# Shaping a minibinder against GlcG

The starting design is a 63-residue minibinder that lays two helices and their connecting loop against the bacterial protein GlcG.

Target sequence: MSITLEQAQTVVTAALAHGTEQGFNPLTVAVLDPGGALVALARQDGSGNLRPDLAVAKAYGVLALGMTNRAIAARAADSPEFFTSVATLAGGRILSVPGGVFVRDGDGRLLGAVGVTGDASLNDEAAAVAGIRAAGLVPVTGAE

Starting binder: SKLSEEEKEYYEFMADVLEEEIKNTKNALKTRKFKSDEEKGDFEDELENLEKQYKQIKKILDN

Predicted structure:
């Protein structure tokens, strides 16, 4: 019950296309399976060399904590120390900003997560949502 | 309790991430045409959240 490579490639392509269409700064997109393993990643020309790690961290954080990225960001605004030990255990792969989005199928099963970085966090999230929907899958951001 | 070196490095990393995110969000608020007042409000709320996180982390790092 994991996102397939074909689905992940569709997500990547469509998320990047969304960013280009909307005029966003260069994006990096990462797709992880439910266990947090990397399935696909693409870094647009001009997206910096740290961006793959950031994209992975956005996706990994929602999977590791079982929390939407918006919930993570809200909790971090109140109590950043809550995340310190968990982020250390995760090897730094938790970011408390939007851009990490759960991927579910039509039956509600968790297939993985997508992380996007490169523009403002809400623009990053919108690109992730667009990519997931283009693959025929269900994005979960916490705004639904 | 006193931060470990690893914890301090994570906070420094997050402060850098937050600086960039604050910059990007401010730029979006100045330059982008939003589709609705609600969309713009979401960006304003995000900026407030980012700045609150940043202030707390800087306070932790500066003692």
């Amino acid at each position: 019950m994991s996102i397939t490579l074909e689905q992940a490639q569709t997500v990547v392509t469509a998320a990047l296309a969304h960013g280009t269409e909307q005029g966003f700064n260069p994006l990096t997109v990462a797709v992880l399976d439910p266990g947090g393993a990397l399935v696909a990643l693409a870094r647009q020309d001009g997206s910096g060399n740290l961006r793959p790690d950031l994209a992975v961290a956005k996706a990994y954080g929602v999977l590791a904590l079982g929390m939407t990225n918006r919930a993570i960001a809200a909790r971090a605004a109140d109590s950043p120390e809550f995340f310190t030990s968990v982020a250390t255990l995760a090897g730094g792969r938790i970011l408390s900003v939007p851009g990490g989005v759960f991927v579910r199928d039509g039956d509600g099963r968790l297939l993985g997560a997508v992380g996007v970085t490169g523009d403002a966090s809400l623009n990053d999230e919108a690109a992730a949502v667009a990519g997931i929907r283009a693959a025929g899958l269900v994005p979960v951001t916490g705004a639904e | 309790s006193k931060l470990s070196e690893e914890e301090k490095e994570y906070y420094e990393f997050m402060a850098d991430v937050l600086e960039e995110e604050i910059k990007n969000t401010k730029n979006a608020l100045k330059t982008r045409k939003f589709k609705s007042d609600e969309e713009k409000g979401d960006f304003e709320d995000e900026l407030e959240n980012l700045e609150k996180q940043y202030k707390q982390i800087k306070k932790i790092l500066d003692n």

On binder helix 1, Y10, F13 and M14 cover a largely nonpolar target patch around L54, A87 and L95, while E20 pairs with target R51. Helix 2 runs from target L122 to P80, with binder Q53 hydrogen-bonding to target S96. All structures and outcomes here are computed, not measured.

## 1. E21K, D42G, L50F and I57A

Problem: What happens when E21K reverses a binder charge, alongside D42G, L50F and I57A in helix 2?

Solution: Predicted affinity falls sharply, and the mutant is dropped. Binder E21 originally hydrogen-bonds to target S121, while the other three only graze the target. The mutant cannot be placed reliably, so no contact reveals which change is responsible.

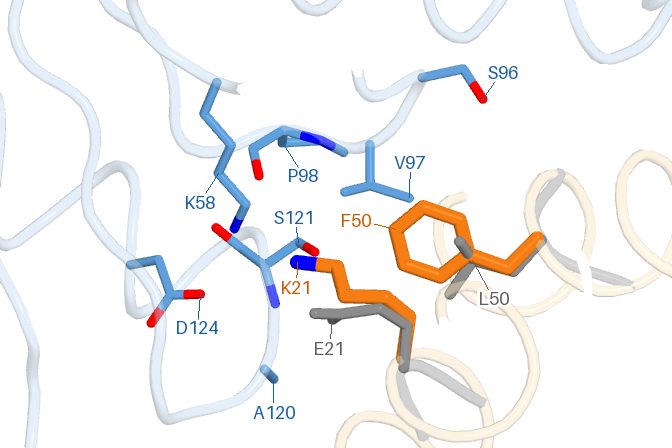
E21K and L50F are overlaid on the earlier pose near target K58, V97, S121 and D124, with old side chains gray, new ones orange and target residues blue. Dashes in these pictures mark polar contacts in a single prediction; the text goes by what most predictions agree on, which may be fewer bonds.

## 2. F43Y

Problem: Does it matter if F43Y adds a hydroxyl to a ring on helix 2?

Solution: Computed binding holds steady. The ring stays against target L122 and trades packing on N123 for a hydrogen bond. Binder R32 also bonds to N123 but loses its salt bridge to target D119, perhaps offsetting the gains. F43 stays.

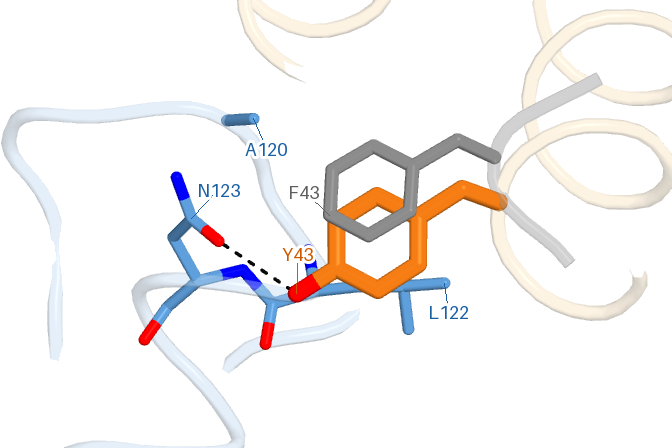
F43Y is shown beside target A120, L122 and N123.

## 3. E7Y, Y10D, N49S and Q56A

Problem: How does the binder respond to E7Y and Y10D in helix 1, with N49S and Q56A in helix 2?

Solution: The modelled interface deteriorates badly, and nothing is kept. Binder Y10 rests on target A87 and G92 and bonds to the I94 backbone, whereas aspartate finds no lasting partner. Binder positions 49 and 56 also lose hydrogen bonds to the target backbone, and position 7 shifts from target T84 to T88. Losing the Y10 ring is a plausible cause, but it is not isolated.

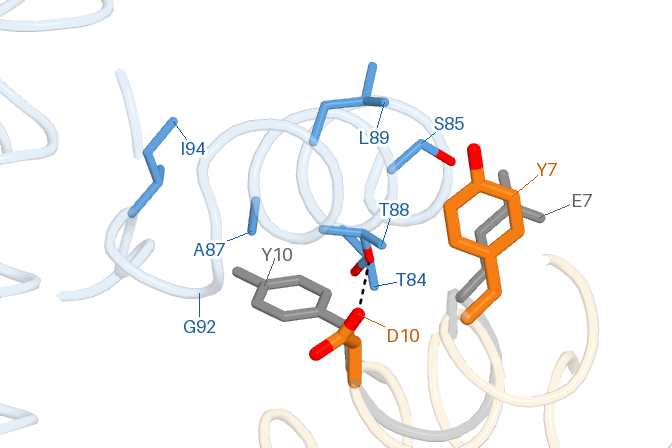
Y10D and E7Y appear with target T84, A87, T88, G92 and I94.

## 4. Y11A, L18F, F43Y and I57P

Problem: What comes of combining Y11A and L18F in helix 1 with F43Y and I57P in helix 2?

Solution: Predicted affinity is about the same, so the starting design remains. Binder A11 gives up target T84, and P57 loses a faint contact with target P80. Meanwhile, F18 settles against target V97 and Y43 bonds to target N123. These gains and losses may cancel.

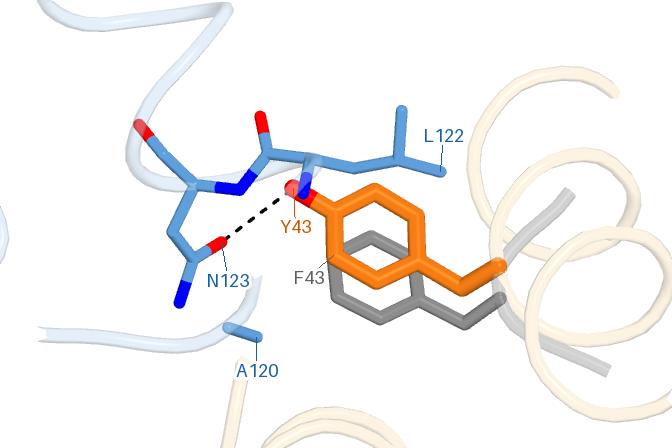
This mutant's F43Y is drawn with target L122 and N123.

## 5. Q53N

Problem: What if Q53N shortens an amide side chain on helix 2?

Solution: The predicted effect is neutral. Asparagine no longer reaches target A77 but still touches A76 and hydrogen-bonds to the S96 backbone and side chain, which may be what counts. Q53 stays.

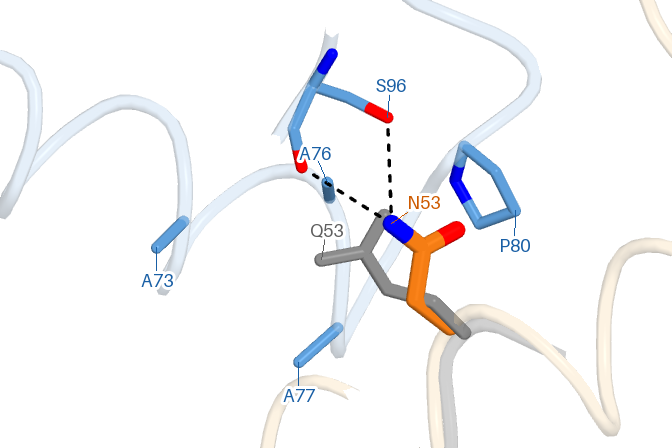
Q53N is shown among target A76, A77 and S96.

## 6. Y11L

Problem: How does Y11L, an aromatic-to-aliphatic change on helix 1, fare?

Solution: Computed binding goes up, and this becomes the working design. Leucine still lies against target T84, without tyrosine's hydrogen bond. Elsewhere, binder I57 closes on target P80, and binder R32 leaves target F24 and D119 for N123. A smaller side chain may let the helices seat better.

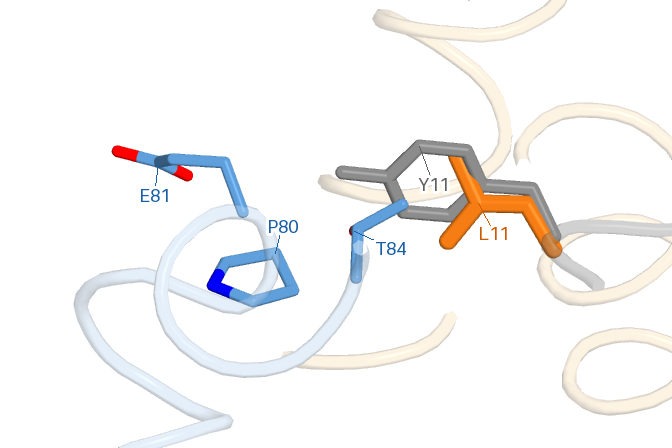
Y11L appears near target P80, E81 and T84.

## 7. I60M

Problem: What does I60M do near the end of helix 2?

Solution: Predicted affinity hardly moves, and I60 stays. Methionine nestles against target P80 and E81, which isoleucine only brushes, but binder I57 loses its packing there. Contact seems to be redistributed with little net benefit.

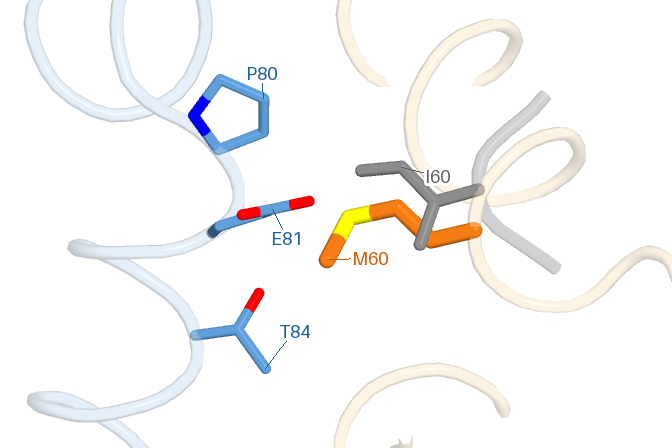
I60M is drawn beside target P80 and E81.

## 8. E21D

Problem: E21D keeps a charge on helix 1 but shortens its reach. Does that matter?

Solution: The modelled interface improves, and D21 joins L11 in the working design. Aspartate preserves the hydrogen bonds to target S121 and adds packing against it. Glutamate sits close to the like-charged target D124, so the shorter chain probably eases repulsion.

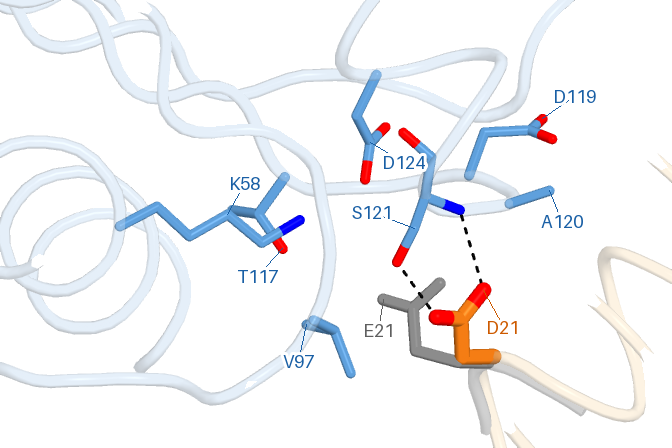
E21D is shown with target K58, S121 and D124.

## 9. E46F

Problem: What follows when E46F replaces an acid on helix 2 with a ring?

Solution: Computed binding stays level, and E46 remains. Both side chains lie against target P98 and L122, suggesting that glutamate's carbon stem already supplies the useful packing.

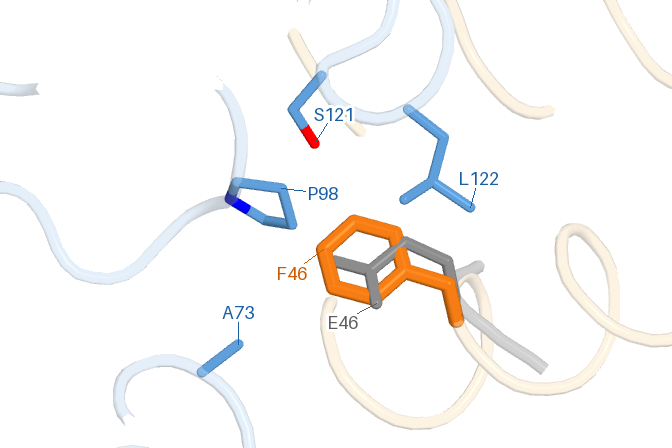
E46F appears beside target P98 and L122.

## 10. E7N, T25V, E46I and Q53M

Problem: Where do E7N and T25V in helix 1, plus E46I and Q53M in helix 2, take the design?

Solution: The predicted effect is strongly negative, and the mutant is discarded. In the working design, E7 bonds to target S85, T25 skims target A120, E46 meets target P98 and Q53 bonds to target S96. Methionine cannot reproduce that amide's hydrogen bonds, but with four changes and no dependable pose, this explanation is a guess.

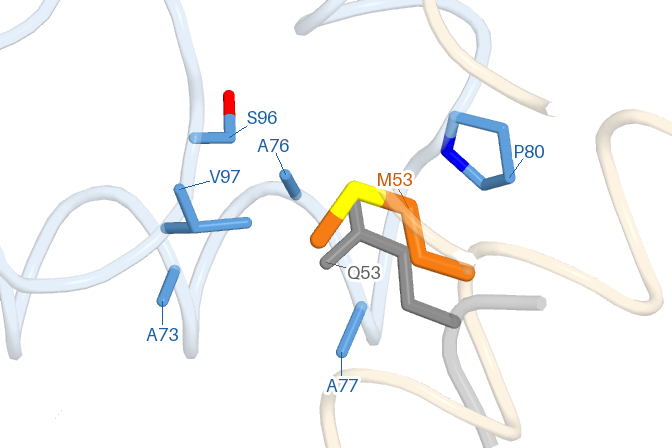
Q53M is drawn with target A76, P80 and S96.

## 11. M14Q

Problem: What is the effect of making helix 1 more polar with M14Q?

Solution: Predicted affinity is essentially unchanged. Methionine's packing against target L95 and S96 gives way to a hydrogen bond with S96, apparently an even trade. M14 stays.

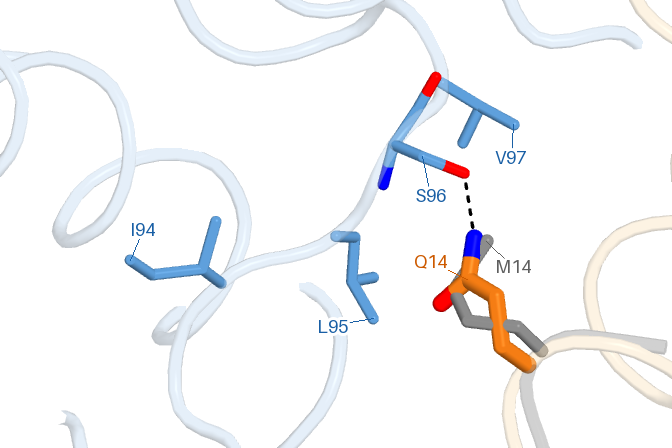
M14Q is shown next to target L95 and S96.

## 12. D21L

Problem: What happens when D21L puts a nonpolar side chain at this helix 1 position?

Solution: Computed binding is much the same, so D21 is retained. Leucine gives up the hydrogen bonds to target S121 and leans on V97 and A120 instead. Packing may compensate, and an uncharged residue also avoids repelling target D124.

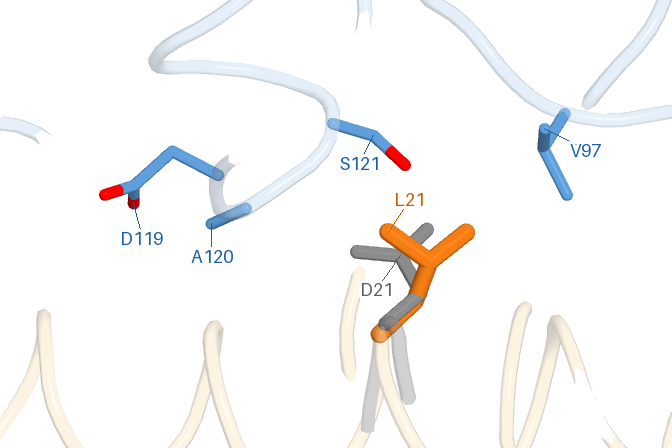
D21L appears among target V97, A120 and S121.

## 13. L11N, D42E, F43Y and I57T

Problem: How does L11N in helix 1 combine with D42E, F43Y and I57T in helix 2?

Solution: Predicted affinity rises, and all four enter the working design. The longer E42 forms a salt bridge with target R70, which aspartate scarcely reaches. Binder Y43 adds hydrogen bonds to target L122 and N123, N11 swaps packing on target T84 for a hydrogen bond, and T57 draws back from target P80. The salt bridge is a tempting explanation, since F43Y alone is neutral in mutant 2, but no single change can take the credit.

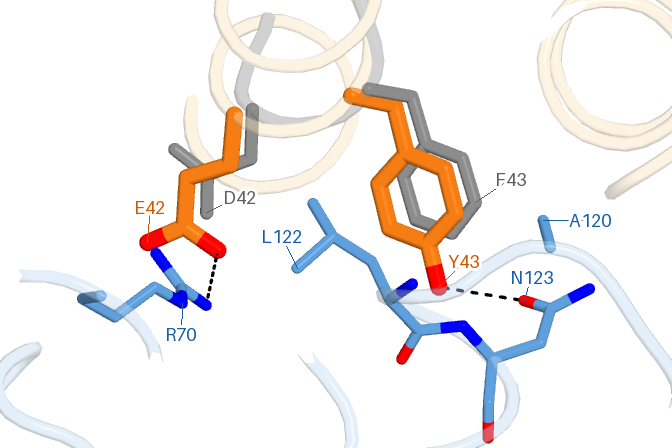
F43Y and D42E are shown with target R70, L122 and N123.

## 14. E44Q

Problem: Does removing a helix 2 charge with E44Q make a difference?

Solution: The predicted effect is negligible, probably because neither residue keeps in contact with the target. E44 stays.

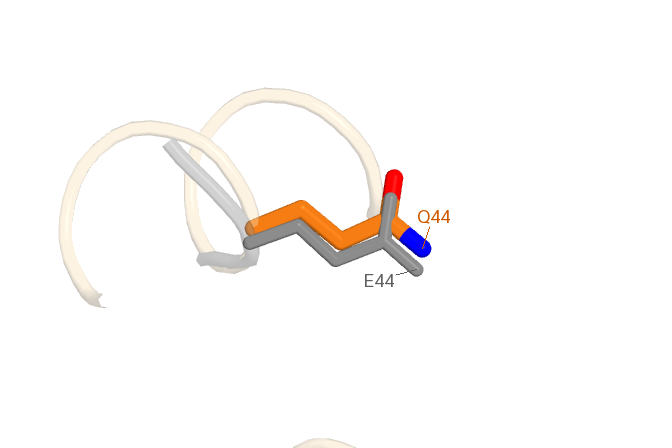
E44Q is shown with no target residue close enough to draw.

## 15. F13W

Problem: What does the larger ring of F13W do on helix 1?

Solution: Computed binding goes down, so F13 stays. Phenylalanine rests on target L50 and L54, while tryptophan covers L54, G92 and L95. Binder M14 loses target L95 and binder Y10 shifts its contacts, suggesting that the extra bulk disturbs its neighbours.

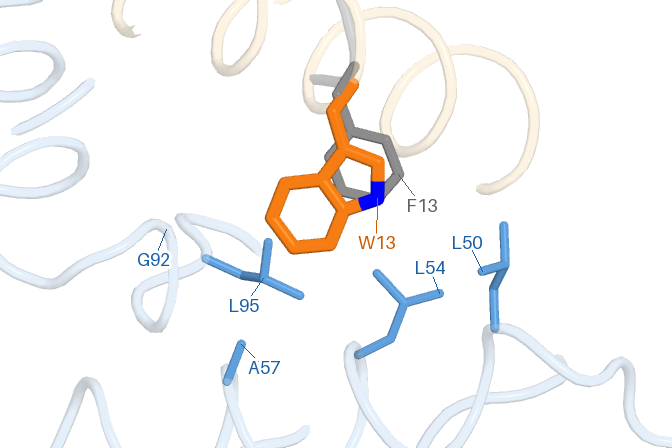
F13W is drawn among target L50, L54, G92 and L95.

## 16. E20D

Problem: What if E20D shortens another acid on helix 1?

Solution: The modelled interface is no better or worse. Either acid forms the salt bridge with target R51, whose flexible side chain may accommodate both lengths. E20 stays.

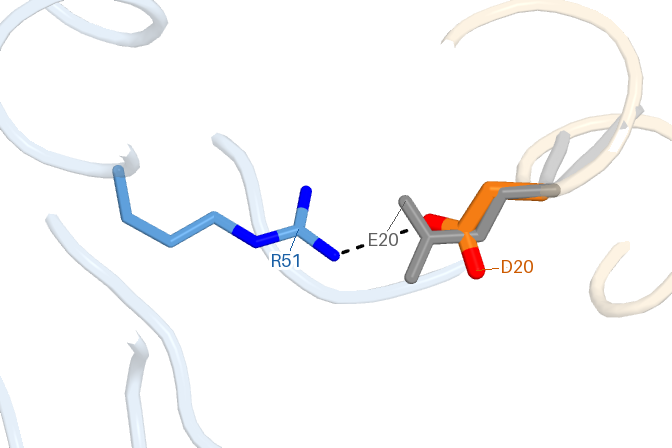
E20D appears beside target R51.

## What GlcG asks of a binder

The best design carries Y11N, E21D, D42E, F43Y and I57T relative to the start. Its predicted binding is far better, and its interface is modelled with confidence.

Final binder: SKLSEEEKEYNEFMADVLEEDIKNTKNALKTRKFKSDEEKGEYEDELENLEKQYKQTKKILDN

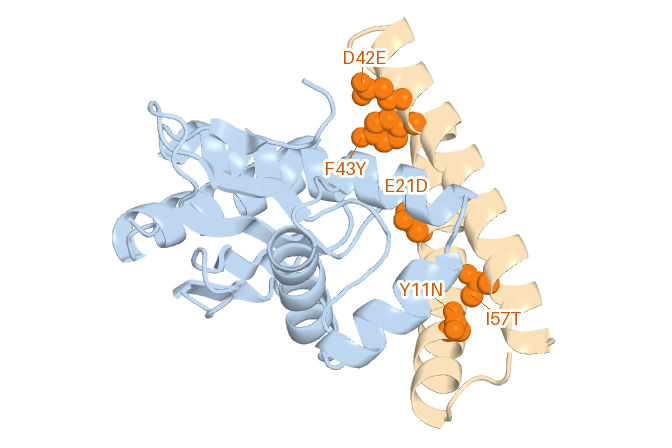
The whole final complex shows the target in pale blue, the binder in pale orange and side chains that differ from the start as orange spheres.

On binder helix 1, the predictions favor tyrosine at 10, against target A87 and the I94 backbone, and phenylalanine at 13, against target L50 and L54. Position 11 does well with something smaller than tyrosine, and 14 accepts methionine or glutamine. Either acid at 20 pairs with target R51. At 21, aspartate is preferred to glutamate, and leucine serves about as well as aspartate.

On helix 2, they favor an amide at 53 for target S96 and, as part of a combined change, glutamate at 42 for target R70 with tyrosine at 43 for target L122 and N123. Position 46 covers target P98 with either glutamate or phenylalanine.

The predictions argue against tryptophan at 13. Aspartate at 10, lysine at 21 and methionine at 53 also deserve caution, although each appears only alongside other changes.